Scientist: How does a helical minibinder grip a patch of loops and strands where water-loving carboxylates sit among a few greasy side chains? That is the problem posed by this cupin domain-containing protein from Bacillota.

The target is: MILVHEQNIEAQGTDYELKSLLNGDGVQFGIVRIPVGARIPLHDAGTHEQNEYSYIIKGFLMMQSGETEYRVKAGDATLIPAGESHWCYNDGDEEAFVVWSLVRGFA

The starting binder is: GEEEEEENRKRLKKMKEGILKIAKENPEHAKRAKMIARWVEFQGKMVESYEDLEEFKKLFEKAMESIAKKYGEPAKELIEMVKKLKEEYLGQ

Backbone model:
């Protein structure tokens, strides 16, 4: 078993705290803390080659994926398909906490 | 109605512009002030009625508490300035 203590991992990001905790076999697994008013990315939208599976532990987020906006909250799970343009924004009243994974598809 | 929505939209716009002025005049607060201004703009789009404005004020208070807790004393100073703008443009 591989064990990672997230407190030993330095966060990445400017207004949010992103931590990649486990990487291997085409899977990245991590967490992100998104303060009230923080947006990911700061401008425009992002994309990546992996499918992104996430679970919202705490808080509320407005998200756009493709051309559709979604309001997500604690208890929700999301899948952003590979290559789909997306952003998220904490428009709520508390810090959001999300578990995420980036999973390579087999082509 | 439309008159309520238009009035509330104008007041929220003035509040946002005031926060952006704080950002320009206080470089040490610029990053957090722009963050708060964006929050006000985004949440302000949901406000039509006076009931919606009262909900905005409740969310604003909790959101500012969360930001102050996250970023400490520099954010608390900024938030006091922003609260004065909120009182000026939105009441209470």
């Amino acid at each position: 078993m591989i064990l990672v203590h997230e407190q030993n991992i330095e966060a990445q990001g400017t207004d949010y705290e992103l931590k990649s905790l486990l990487n291997g076999d085409g899977v990245q697994f991590g967490i992100v803390r998104i303060p009230v008013g923080a947006r990911i990315p700061l401008h425009d939208a992002g994309t990546h080659e992996q499918n992104e599976y996430s679970y919202i532990i705490k808080g509320f987020l407005m998200m756009q994926s493709g051309e559709t906006e979604y309001r997500v909250k604690a208890g929700d799970a999301t899948l952003i398909p590979a290559g789909e343009s997306h952003w998220c924004y904490n428009d709520g009243d508390e810090e959001a906490f999300v578990v995420w994974s980036l999973v390579r598809g087999f082509a | 109605g439309e008159e309520e929505e238009e009035e509330n939209r104008k007041r929220l716009k003035k509040m946002k512009e005031g926060i952006l002025k704080i950002a320009k005049e206080n470089p040490e607060h610029a990053k957090r002030a722009k963050m708060i201004a964006r929050w006000v703009e985004f949440q302000g789009k949901m406000v039509e009625s006076y009931e919606d404005l009262e909900e905005f004020k409740k969310l604003f208070e909790k959101a500012m508490e969360s930001i102050a807790k996250k970023y400490g004393e520099p954010a608390k100073e900024l938030i006091e300035m922003v609260k004065k703008l909120k009182e000026e443009y939105l009441g209470q």

Colleague: Every structure and binding effect here is computed, not measured. The binder meets the target with helices 2 and 3. Each mutant is compared with the template, meaning the best binder so far.

Scientist: Is F42D bad news for binding?

Colleague: Yes, predicted binding suffers badly. Phe42, on helix 2, rests against the target's Met62, Tyr89 and Asp91, and with aspartate no reliable complex emerges. It probably sacrifices nonpolar contact while putting two negative charges together.

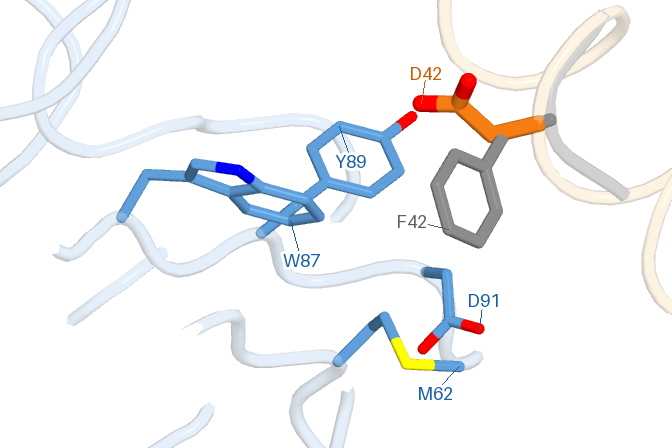
F42D near target Met62, Tyr89 and Asp91, with the old side chain gray, the new one orange and target residues blue. The close-ups each come from a single predicted structure, whose polar contacts are dashed; some don't hold up in repeat predictions, and the text doesn't count them.

Scientist: Does A63M leave affinity intact?

Colleague: No, predicted affinity drops sharply. Ala63, on helix 3, lies against target Asp93, whereas the mutant has no convincing placement. Methionine may need more room than this spot offers.

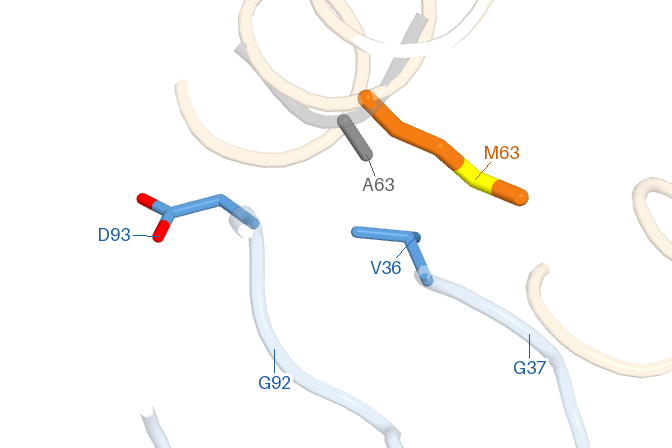
A63M overlaid on the template's pose, near target Val36 and Asp93.

Scientist: True or false: with W39R, the binder no longer binds as well as the template.

Colleague: True, it is predicted to bind far less well. Trp39, on helix 2, contacts target Val36 and Asp91 and hydrogen-bonds with Tyr89, Asp91 and Gly92. Arginine leaves the docking uncertain, perhaps because it offers hydrogen bonds without the broad aromatic face.

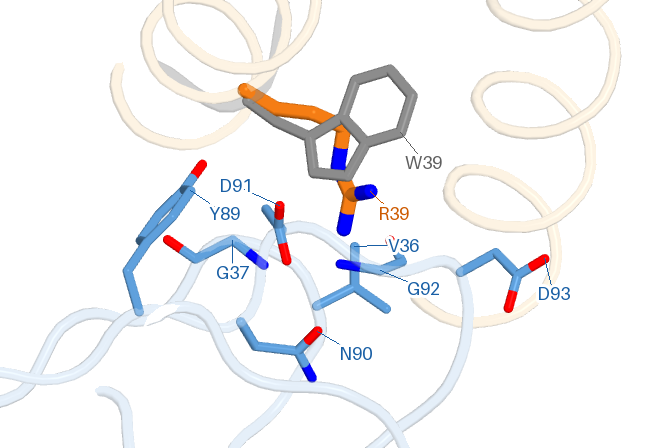
W39R overlaid on the template's pose, near target Val36, Tyr89, Asp91 and Gly92.

Scientist: Is R38L/M46A/Y71K an improvement or a regression?

Colleague: A large predicted regression, with no clear binding mode. In the template, Arg38 leans on target Tyr89, Met46 grazes target Arg71, and Tyr71 covers target Pro35. Losing that ring against proline could matter, but the three effects can't be separated.

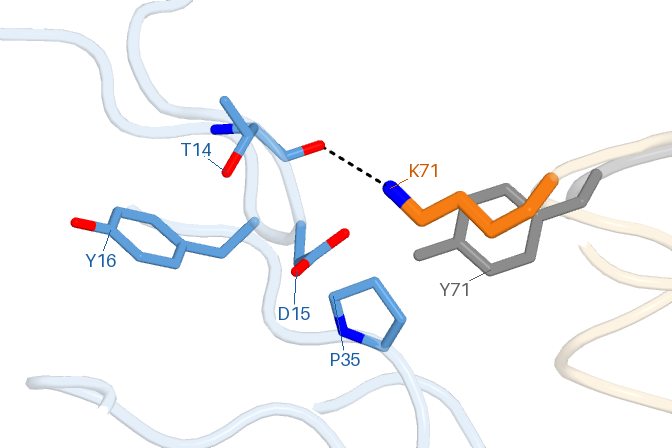
Y71K beside target Asp15 and Pro35.

Scientist: Will R32K/S66Y/K70N let the binder engage the target more strongly?

Colleague: No, far less strongly, by prediction, and its position becomes unclear. Binder Arg32 pairs with target Asp15, and Lys70 with target Glu17 and Glu95, while Ser66 skims the surface. Asparagine removes a useful-looking charge and tyrosine adds bulk, so several causes are plausible.

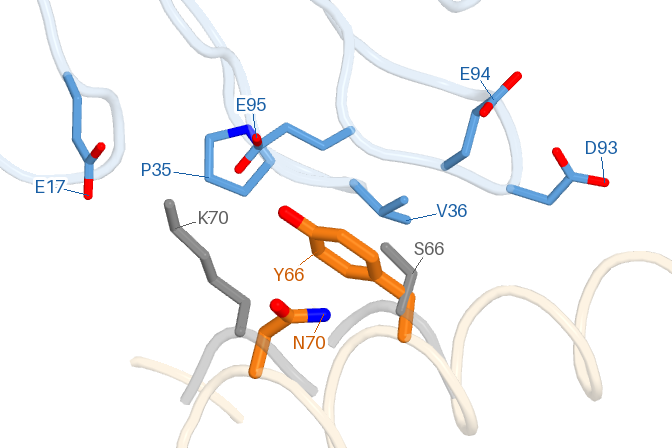
S66Y/K70N overlaid on the template's pose, near target Glu17, Asp93 and Glu95.

Scientist: Frankly, is A63L bad news?

Colleague: Yes, modelled binding suffers greatly. Alanine's fit against target Asp93 gives way to an unresolved interface. Leucine echoes methionine, strengthening the inference that space is tight.

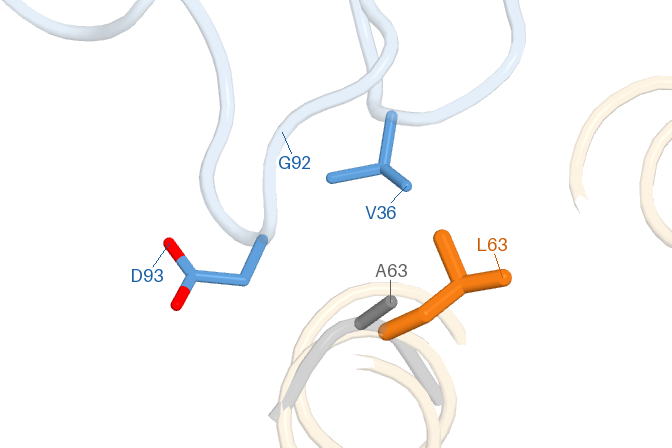
A63L overlaid on the template's pose, near target Val36, Gly92 and Asp93.

Scientist: Is affinity intact after R38H/F42Q/K62Y?

Colleague: No, computed affinity plunges, and no dependable arrangement appears. Binder Arg38 and Phe42 both touch target Tyr89, while Lys62 forms a salt bridge with target Asp93. Lost packing and lost charge may both contribute.

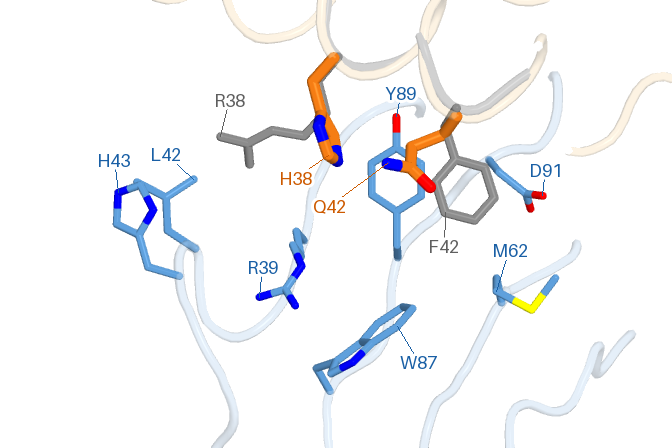
R38H/F42Q overlaid on the template's pose, near target Met62, Tyr89 and Asp91.

Scientist: True or false: M35D binds less well than the template.

Colleague: True, much less well in the prediction. Met35, on helix 2, lies across target Asp15, Gly37 and Ala38. The mutant finds no definite seat, plausibly because aspartate is too short to cover them and repels Asp15.

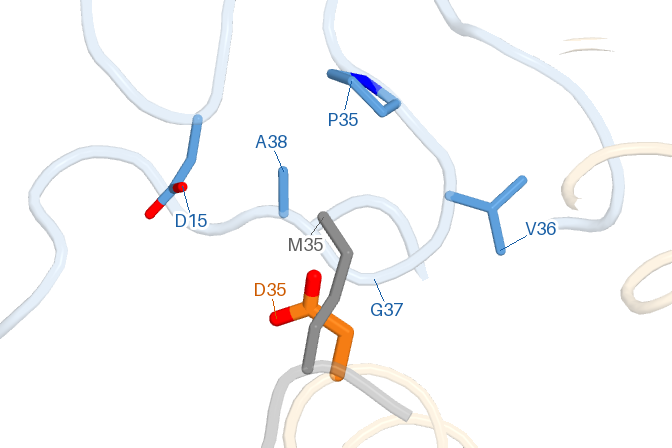
M35D beside target Asp15, Gly37 and Ala38.

Scientist: For binding, is K16L/W39Y/A63F a step forward or back?

Colleague: A long step back, as modelled, with no trustworthy contacts to inspect. Lys16, on helix 1, has no lasting partner on the target anyway. I suspect the smaller ring by target Val36 or the bulk by Asp93, though neither is isolated.

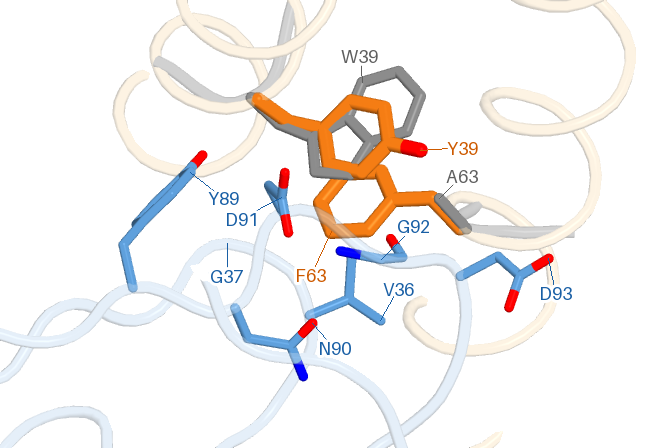
W39Y/A63F overlaid on the template's pose, near target Val36, Asp91 and Asp93.

Scientist: Will R32K alone give stronger engagement?

Colleague: No, predicted binding is weaker, though the loss is milder than in the triple mutant containing it. Arg32, on helix 2, bridges to target Asp15, and lysine leaves the pose in doubt. The charge is unchanged, so arginine's reach or forked hydrogen-bonding group may matter.

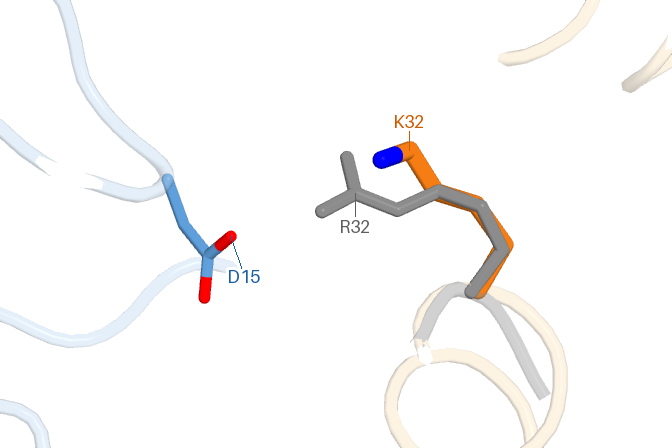
R32K beside target Asp15.

Scientist: Does S66N spell trouble for binding?

Colleague: Yes, expected binding suffers severely. Ser66, on helix 3, only brushes target Val36, Asp93, Glu94 and Glu95, yet asparagine yields no credible complex. Such light contacts don't explain the loss, although crowding is possible.

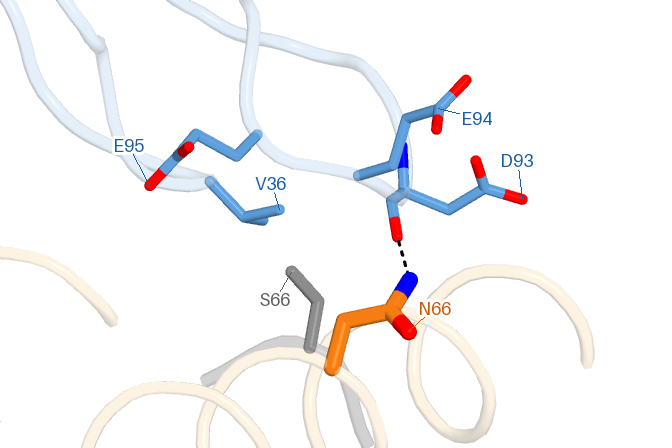
S66N beside target Val36, Asp93, Glu94 and Glu95.

Scientist: Does W39Y/E51M/K86E preserve affinity?

Colleague: No, predicted affinity falls steeply and the docking is ambiguous. Binder Glu51 and Lys86, on helices 3 and 4, make no consistent target contact. That points toward losing tryptophan's fit against target Val36 and Asp91, but the charge changes could also contribute.

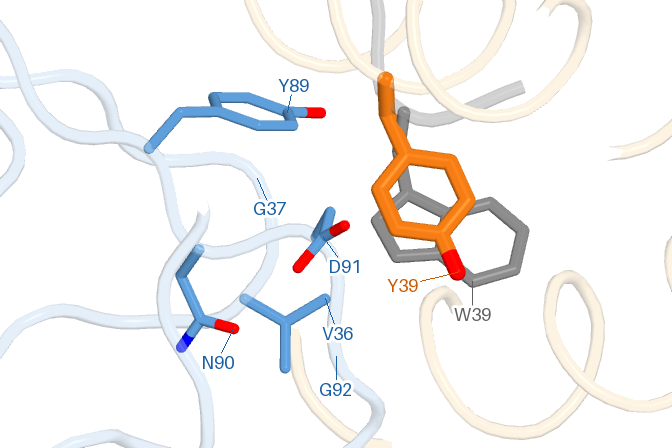
W39Y beside target Val36, Asp91 and Gly92.

Scientist: True or false: M46F/A63L/Y71L falls short of the template.

Colleague: True, far short in predicted binding, without a settled pose. The original side chains meet target Arg71, Asp93 and Pro35, respectively. A63L is very damaging alone, so this says little about its companions.

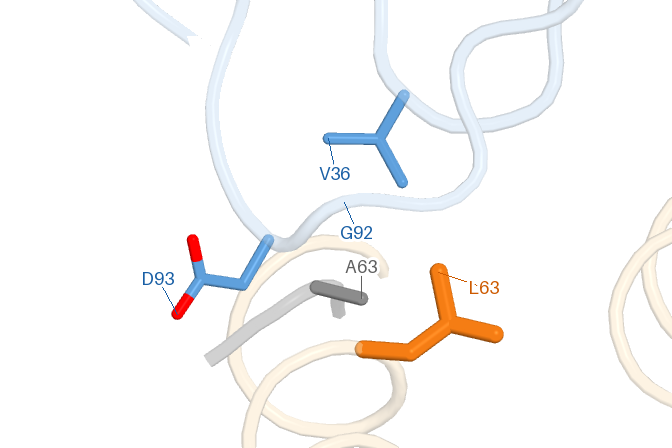
A63L beside target Val36, Gly92 and Asp93.

Scientist: Is K31Q/W39F/Q43Y an improvement or a regression?

Colleague: A major regression in modelled binding, leaving the interface undefined. In the template, Lys31 pairs with target Asp15, while Trp39 and Gln43 hydrogen-bond to the target backbone at Asp91. Glutamine lacks lysine's charge, phenylalanine lacks tryptophan's NH, and tyrosine lacks glutamine's amide. Any could be responsible.

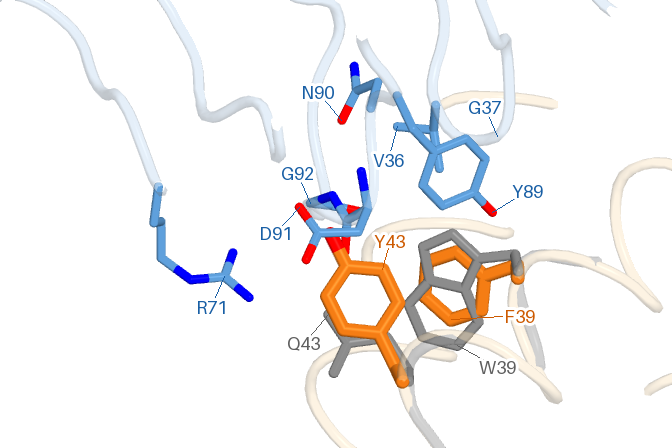
W39F/Q43Y overlaid on the template's pose, near target Val36, Asp91 and Gly92.

Scientist: Will M46K let the binder engage more strongly?

Colleague: Yes, it is predicted to bind more strongly. Met46, on helix 2, hardly reaches target Arg71, whereas lysine forms a salt bridge with target Asp91. That apparently outweighs the nearby positive charge of Arg71 and two lost contacts: binder Met35 against target Ala38, and binder Trp39's hydrogen bond to the Asp91 backbone. This mutant becomes the template.

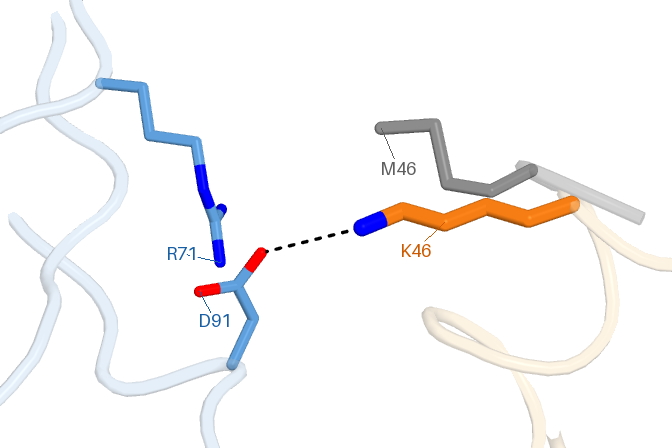
M46K beside target Arg71 and Asp91.

Scientist: Is adding G44A/L59K/K70R bad news for binding?

Colleague: No, good news: predicted binding rises greatly, and all three are kept. On helix 3, Leu59 simply rests on target Asp93. Lysine retains that contact, touches Gly92 and hydrogen-bonds to the Asp91 backbone. Binder Arg70 preserves the salt bridges to target Glu17 and Glu95 and the contact with Pro35, though it comes near the target's positive Arg33. Ala44, like the glycine before it, has no steady target contact, but may stabilize helix 2. No single mutation can take the credit.

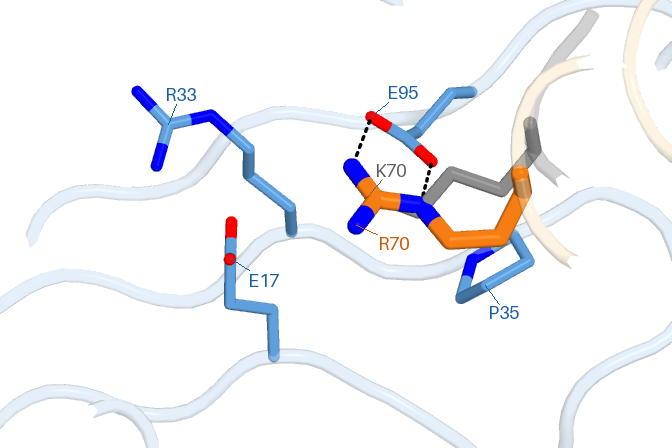
K70R beside target Glu17, Arg33, Pro35 and Glu95.

Scientist: Which design comes out best overall?

Colleague: The one carrying G44A/M46K/L59K/K70R, which has a confidently modelled interface and far better predicted binding than the start.

Its sequence is: GEEEEEENRKRLKKMKEGILKIAKENPEHAKRAKMIARWVEFQAKKVESYEDLEEFKKKFEKAMESIAKRYGEPAKELIEMVKKLKEEYLGQ

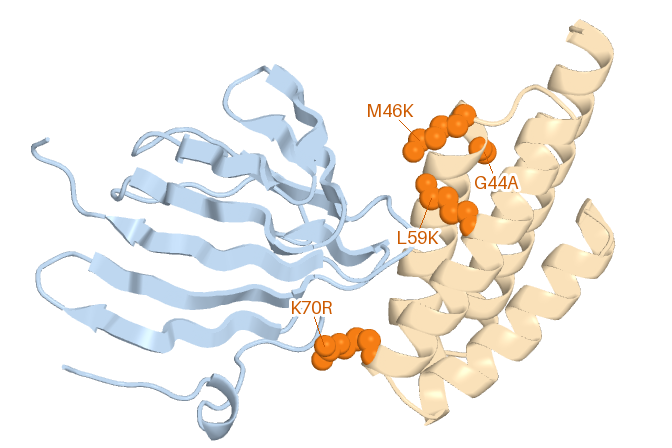
The final complex, with the target pale blue, the binder pale orange and the G44A/M46K/L59K/K70R side chains as orange spheres.

Scientist: So what does this target want from a binder?

Colleague: The predictions favor a nonpolar center ringed by positive charge. At the center, binder Met35, Trp39 and Phe42 cover target Gly37, Val36, Met62 and Tyr89, with binder Ile67 and Tyr71 against Val36 and Pro35. Around it, binder Lys31 and Arg32 pair with target Asp15, Lys46 with Asp91, Lys62 with Asp93, and Arg70 with Glu17 and Glu95. Binder Gln43 and Lys59 supply hydrogen bonds to the target backbone at Asp91.

They also favor keeping binder positions 63 and 66 small. They disfavor aspartate at 35 or 42, lysine in place of Arg32, and replacing Trp39, although its aromatic substitutes appear only alongside other mutations. Positive charge seems to help where it can reach a carboxylate or backbone oxygen while leaving the central packing in place.